Scientist: The target is a DUF2147 domain-containing protein from Elstera litoralis.

Target sequence: MMRKLALAALSGLFMSTAALAAGSPADLSAQWLTEGGKSRVEIGACPNAPTQLCGKIVWLREPTNPDGSAKVDKENSDETLKKRPILGLQMLRDFKWDGEKWDDGYIYNPEDGKEYDSVIRIKGPGELEVKGCVLFICKRQAWTDPKKGS

Starting minibinder: MLELIKFKLENRPKGLPDIKNAEDLEEYLKSIGFDEIEHIRAEVFKNDDNGDIYFVAPFELGGKRYDLAFNPTDGELQVAPVKDPDELKEEQ

Folding the sequences together gives this model.
Amino acid sequence: MMRKLALAALSGLFMSTAALAAGSPADLSAQWLTEGGKSRVEIGACPNAPTQLCGKIVWLREPTNPDGSAKVDKENSDETLKKRPILGLQMLRDFKWDGEKWDDGYIYNPEDGKEYDSVIRIKGPGELEVKGCVLFICKRQAWTDPKKGS
Amino acid sequence: MLELIKFKLENRPKGLPDIKNAEDLEEYLKSIGFDEIEHIRAEVFKNDDNGDIYFVAPFELGGKRYDLAFNPTDGELQVAPVKDPDELKEEQ
Repeated sequence: MMRKLALAALSGLFMSTAALAAGSPADLSAQWLTEGGKSRVEIGACPNAPTQLCGKIVWLREPTNPDGSAKVDKENSDETLKKRPILGLQMLRDFKWDGEKWDDGYIYNPEDGKEYDSVIRIKGPGELEVKGCVLFICKRQAWTDPKKGS
Repeated sequence: MLELIKFKLENRPKGLPDIKNAEDLEEYLKSIGFDEIEHIRAEVFKNDDNGDIYFVAPFELGGKRYDLAFNPTDGELQVAPVKDPDELKEEQ
């Protein structure tokens, strides 16, 4: 039976899993709940760079201060930016797919007014690891899509 | 100015300083030539990549902002400039 080689050629179809290495902002397009449940970030393509990830704050669990005023970007070092709302604020920018992870990006933390080097990894259905770093000192957060993973 | 900061750190006295808190770190930095640092406020950070504890302290020198990181286990000091969020200016 000289035709058994044709069945071995069908096994080669598993080698086309290279498509798993492709990354597009559409893969992460969703509203993601940040660790601790305090906000949701809408991830998508950057406006001026459609292959890069950006993200903006679209929901806050506590949108107002105790005195009833809206939360603003008060910790920003630029006095002209301190009064802008937290809602709608761009939190994620410039992430590039490197074949494994979304790298070389930045995450802005309005609690301290600082931007950090950042990496986003897909950990499973509806789960991201979002890392923010100063120098080599990193903090990791689990962000979730409540429509998936649970 | 970053190179001058790095030079002072590289040429600091050898030995592991006994730094337990932000006040100890401030006194230490002044002792090695950072006299112009005022109102240092170090925070304790755990590095999730290696599990180590660091003191991370913002400071300003020559009108520019920096973050200094100190590892109390091995006495390593590192410094980097603070990044401004440029895309926020572009969005207005």

All structures and binding outcomes here are computed, and none comes from an assay.

Take N47->W/A69->M. Binder N47 hydrogen-bonds to the backbone of target F136 and C138 and rests against I137, while binder A69 grazes target L135 and I137. This mutant is predicted to impair recognition. True?

Colleague: True, so the parent sequence stays. No reliable bound arrangement emerges. Tryptophan probably cannot reproduce the small amide's backbone bonds, though either mutation could be responsible.

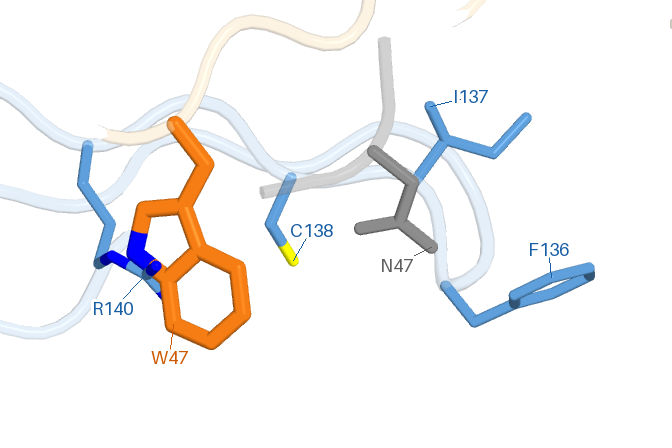
N47->W overlaid on the parent's pose near target F136, I137, C138 and R140, with the old side chain gray, the new orange and the target blue. The close-ups each come from a single predicted structure, whose polar contacts are dashed; the text goes by what most predictions agree on, which may be fewer bonds.

Scientist: Binder D49 forms salt bridges with target K131 and R140, and binder D67 touches target V134. Where does D49->E/D67->E stand in predicted binding?

Colleague: Behind the parent, which we keep. The mutant has no dependable placement. Both charges are preserved, so the extra length at one or both positions may be the trouble.

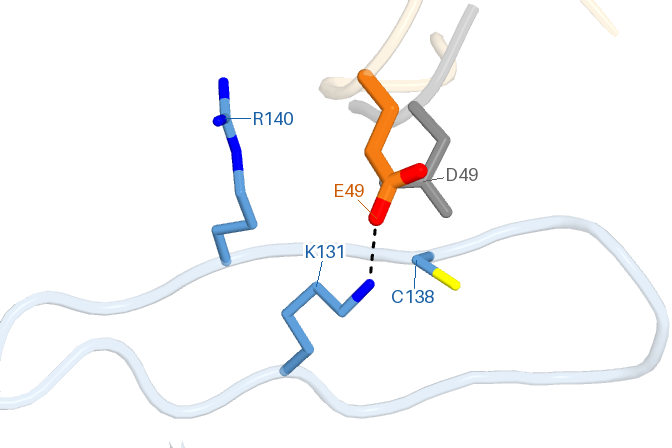
D49->E with target K131, C138 and R140.

Scientist: N47->V/K83->R changes that backbone-bonding asparagine and a binder lysine paired with target D117. Is predicted binding up, down or flat?

Colleague: Down, with no trustworthy pose, so we drop it. Arginine keeps the charge, whereas valine's side chain cannot hydrogen-bond, making position 47 the likelier cause.

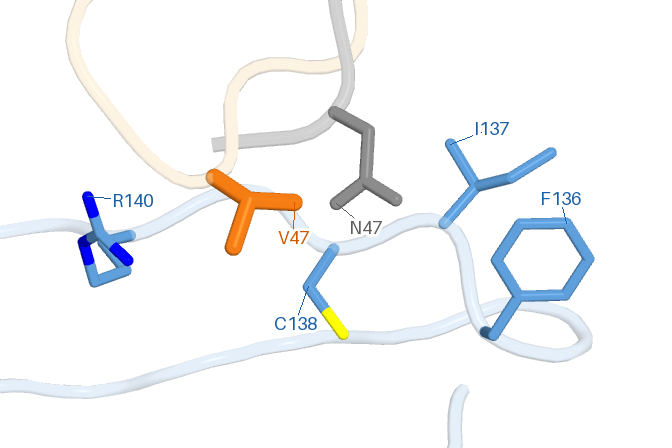
N47->V overlaid on the parent's pose near target F136, I137, C138 and R140.

Scientist: Binder F45, on the first strand, only brushes target I137. F45->M would weaken predicted recognition. True?

Colleague: Not true; it improves, and this becomes the parent sequence. M45 lies against target I137 and K139. A flexible chain probably fits those side chains better than a rigid ring.

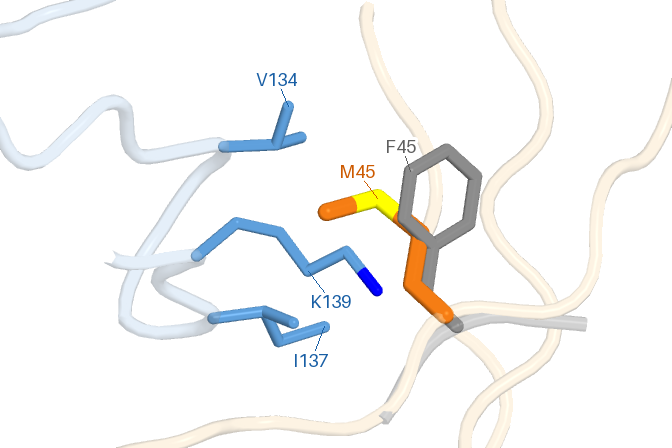
F45->M with target V134, I137 and K139.

Scientist: On the binder's third strand, R65 has no lasting target contact and A69 skims target L135 and I137. How does R65->G/A69->I compare in predicted binding?

Colleague: Far behind, without a credible pose, so the parent stays. Glycine may destabilize the strand, or isoleucine may crowd the interface.

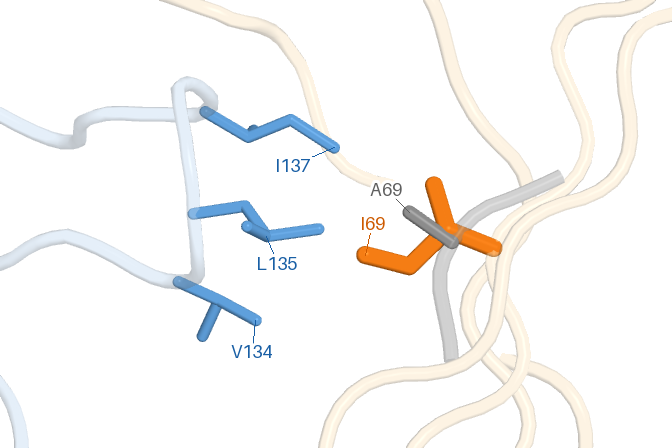
A69->I with target V134, L135 and I137.

Scientist: Next is D48->V/P85->R. Binder loop residue D48 hydrogen-bonds with target C138 and R140 and lies against K139. Binder P85 grazes target E115. Up, down or flat in the prediction?

Colleague: Sharply down, and we discard it. No convincing complex forms. Branched, nonpolar valine may distort a loop that pairs with the target's backbone, but its effect isn't isolated.

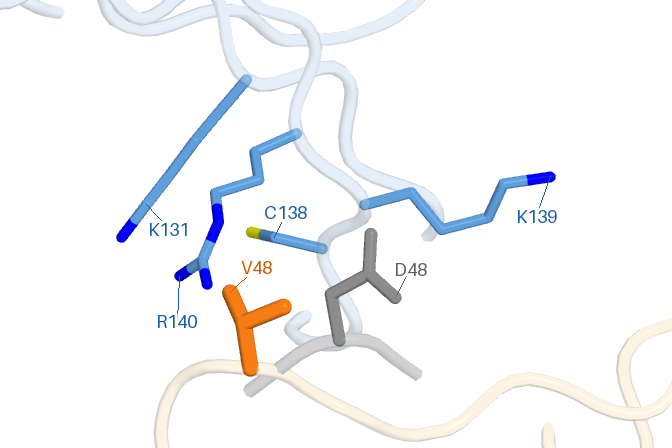
D48->V with target K131, C138, K139 and R140.

Scientist: Binder K46 lightly touches target C138 and K139, as P85 does target E115. K46->R/P85->I is expected to impair recognition. True?

Colleague: Not true; predicted recognition stays about steady, and the parent remains. The pose shifts and I85 settles against target E115, but R46 remains peripheral. A nonpolar group probably gains little beside a glutamate.

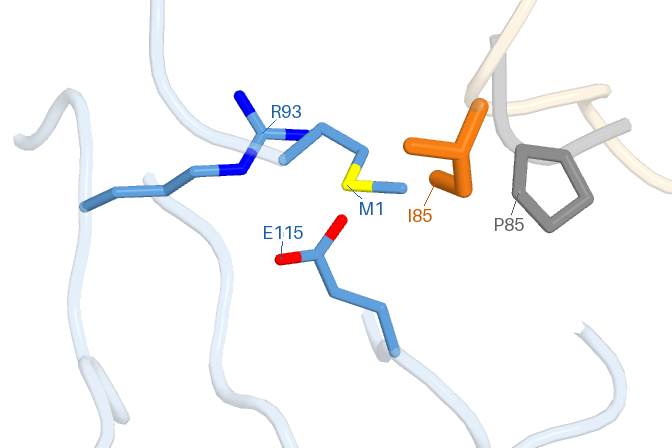
P85->I near target M1, R93 and E115, with the old binder overlaid on the new pose.

Scientist: Binder loop residue D86 has no persistent target contact. Where does D86->E stand in computed binding?

Colleague: About level, so we keep the parent. E86 finds no steady partner either, which probably explains it.

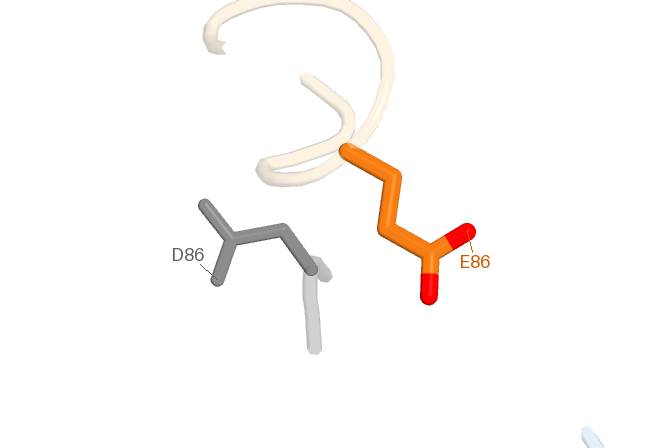
D86->E, with the old binder overlaid on the new pose and no target residue close enough to draw.

Scientist: In E43->W/D67->Q, binder E43 starts without a steady contact, and D67 touches target V134. Is predicted binding up, down or flat?

Colleague: Up, and both mutations carry forward. The pose shifts: W43 lies against target K114, Y116 and V134, Q67 meets V134 and L135, and binder M45 reaches target Y116. Added nonpolar contact and one less charge beside V134 plausibly outweigh losing D49's bridge to target K131 and a D48 bond to target R140. Binder R41 now sits near the like-charged target K114.

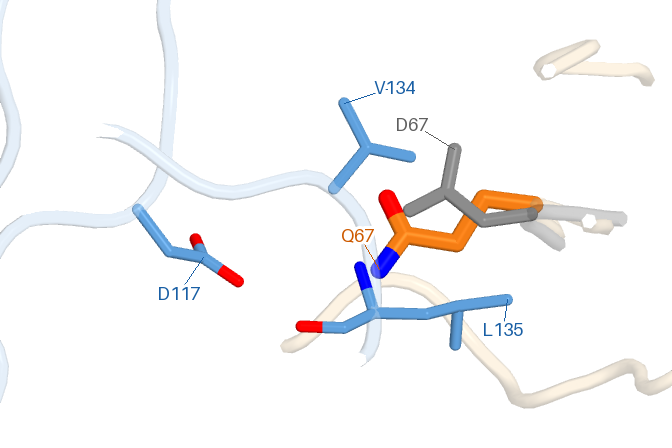
D67->Q near target D117, V134 and L135, with the old binder overlaid on the new pose.

Scientist: Binder K46 skims target I137, C138 and K139, while loop residue V82 has no regular partner. K46->E/V82->R would impair modelled recognition. True?

Colleague: Not true; it improves, giving a new parent sequence. R82 forms a salt bridge with target D117, bonds to E115's backbone and leans on Y106. E46 stays peripheral, but binder D48 gains a bridge to target K139. Better charge matching on either side could explain the gain.

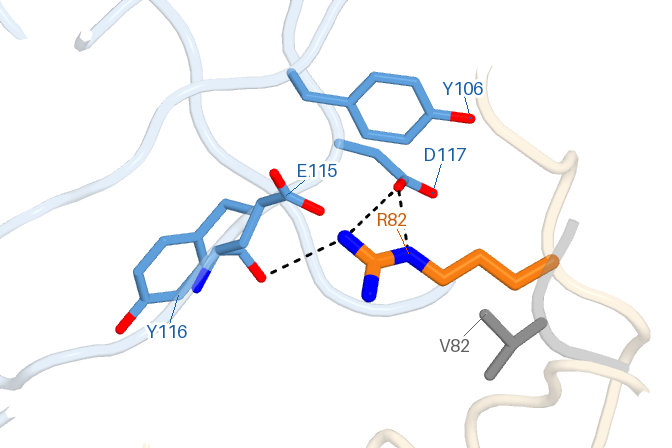
V82->R with target Y106, E115, Y116 and D117.

Scientist: Binder W43 sits against target K114, Y116 and V134 and hydrogen-bonds to Y116. Binder T73 has no steady contact, and D86 now bonds with target Q52, D94 and K96. Where does W43->M/T73->K/D86->R stand in predicted binding?

Colleague: Far behind, so the parent stays. M43 only grazes target K114, K73 finds no partner, and R86 trades the aspartate's bonds for a faint touch on target D78. Binder M45 also loses target Y116. Removing the broad ring is a plausible cause, though not an isolated one.

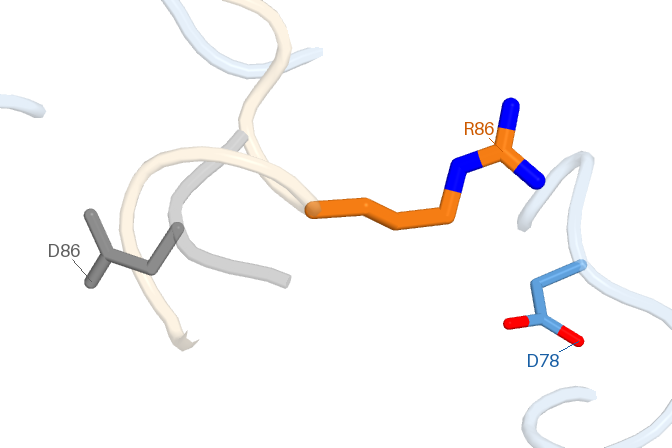
D86->R near target D78, with the old binder overlaid on the new pose.

Scientist: Binder V56, on the second strand, contacts target V134 and I137. Does V56->I send predicted binding up, down or flat?

Colleague: Down, so valine stays. I56 keeps both partners, but binder W43 loses target Y116 and V134. In this parent, the extra carbon may nudge the tryptophan away.

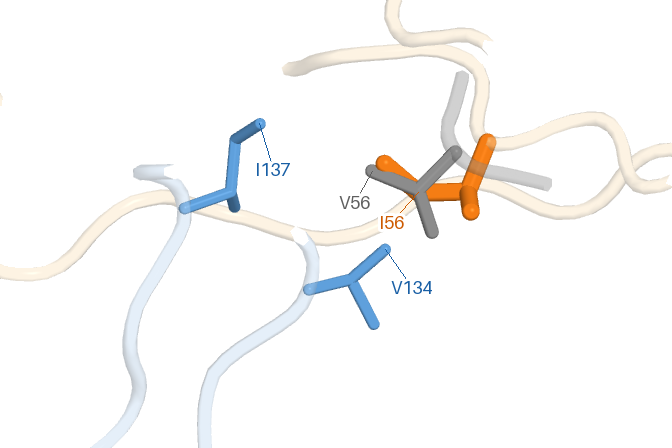
V56->I with target V134 and I137.

Scientist: Binder R41 brushes target S77, P58 touches target V134, and D86 bonds with target Q52, D94 and K96. R41->D/P58->Y/D86->M is predicted to impair recognition. True?

Colleague: Not true; it improves, and all three join the parent sequence. D41 forms a salt bridge with target K114, Y58 bonds to target E115's backbone while retaining V134, and binder D49 regains target K131. M86 has no steady contact, and binder R82 loses its bonds to target E115 and D117. The new charge pair and tyrosine bond may outweigh those losses.

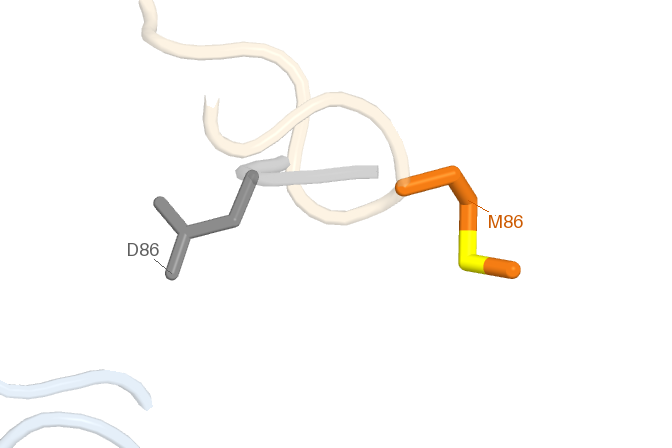
D86->M, with the old binder overlaid on the new pose and no target residue close enough to draw.

Scientist: Binder E27, in a helix, and F34, in a loop, lack steady target contacts, while V56 touches target V134. How does E27->D/F34->G/V56->I compare in predicted binding?

Colleague: Roughly level, and the parent stays. D27 and G34 remain uninvolved, I56 keeps target V134, and D49 loses target K131. Isoleucine's earlier cost may depend on its neighbors, or be masked here.

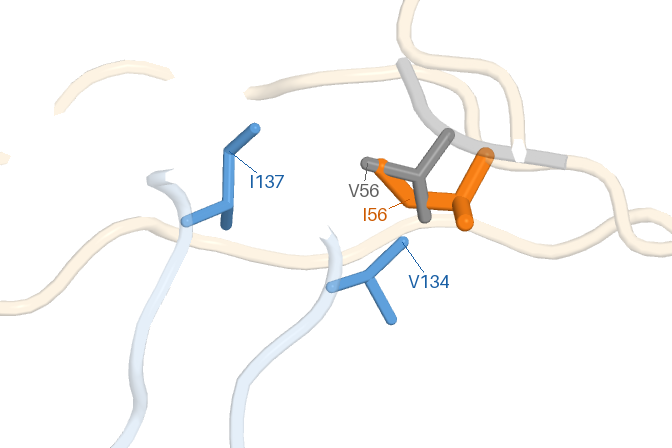
V56->I with target V134 and I137.

Scientist: Binder N47 touches target I137 and bonds to C138's backbone, while R82 now just grazes target E115. For N47->R/R82->L, is the prediction up, down or flat?

Colleague: Far down, so we keep the parent. The binder has no reliable placement. Long, positive arginine probably suits neither the short backbone bond nor the basic residues nearby, though leucine may contribute.

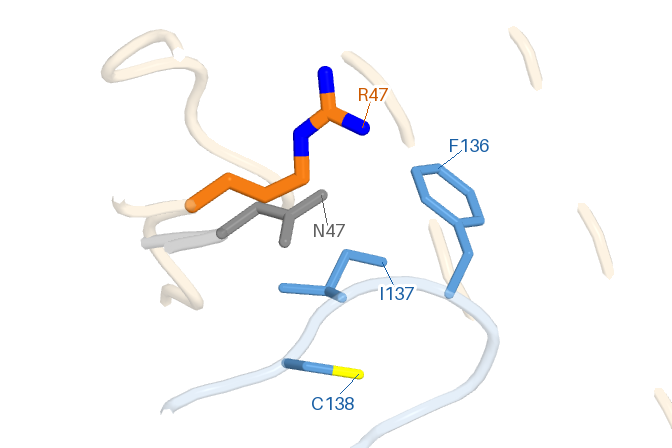
N47->R overlaid on the parent's pose near target F136, I137 and C138.

Scientist: K89 and E91, in the binder's tail, make no lasting target contact. K89->I/E91->S would impair predicted recognition. True?

Colleague: Not true; it holds about steady, and the parent is unchanged. Neither replacement engages the target, so these positions probably matter little.

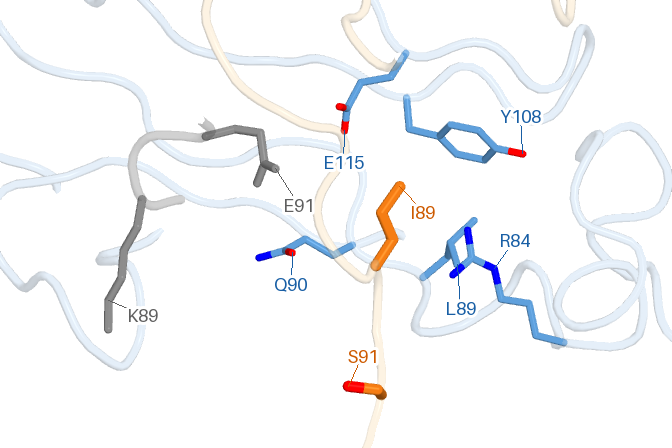
K89->I/E91->S near target R84, L89, Q90, Y108 and E115, with the old binder overlaid on the new pose.

Scientist: V79 and A80, on the binder's fourth strand, both skim target L135. Where does V79->L/A80->S stand in predicted binding?

Colleague: About level, so it isn't adopted. L79 loses its faint contact and S80 keeps one, suggesting little was at stake.

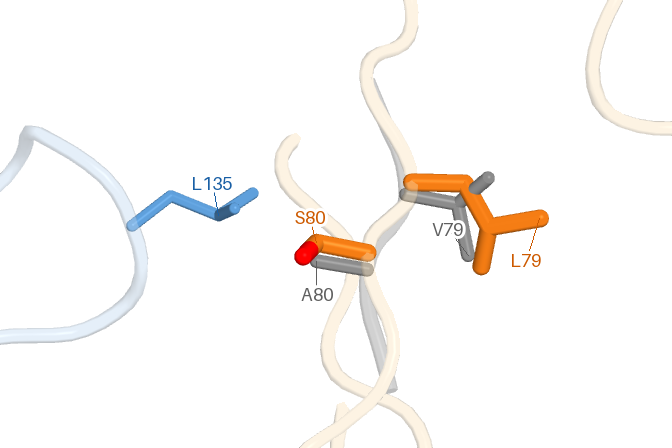
V79->L/A80->S with target L135.

Scientist: Which design comes out best overall?

Colleague: The one carrying R41->D/E43->W/F45->M/K46->E/P58->Y/D67->Q/V82->R/D86->M. It is predicted to bind far better than the start, with a confidently modelled interface.

Final sequence: MLELIKFKLENRPKGLPDIKNAEDLEEYLKSIGFDEIEHIDAWVMENDDNGDIYFVAYFELGGKRYQLAFNPTDGELQVAPRKDPMELKEEQ

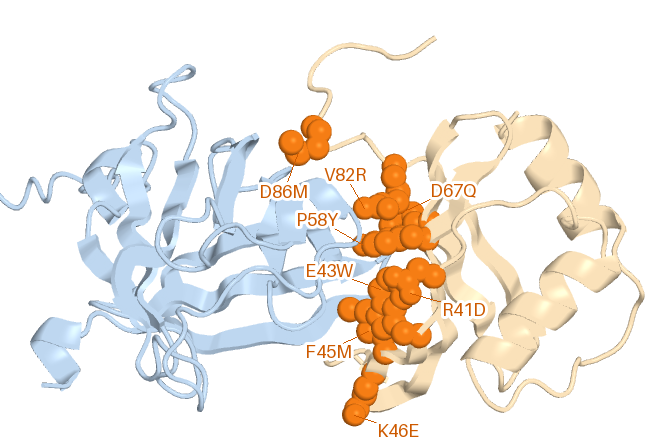
The final complex, with the target pale blue, the binder pale orange and side chains that differ from the start as orange spheres.

Scientist: What does this target want from a binder?

Colleague: The predictions favor short polar residues along target C138 to R140. Binder N47 and D48 bond to that backbone, while D48 and D49 pair with target K139, R140 and K131. Another acid, binder D41, complements target K114.

They also favor nonpolar cover for target Y116 and V134 to I137: a broad ring at binder 43, flexible methionine at 45, tyrosine at 54 and compact valine at 56. Binder Y58 and Q67 add bonds to the backbone of target E115 and L135, and binder Q78 rests against target F136. Of the adopted mutations, only F45->M shows its benefit alone.

The predictions argue against replacing binder 47 to 49, enlarging A69 or shrinking W43, although each was changed only alongside other mutations. Isoleucine at 56 brings no predicted gain, and the changes at 79, 80, 89 and 91 make little difference.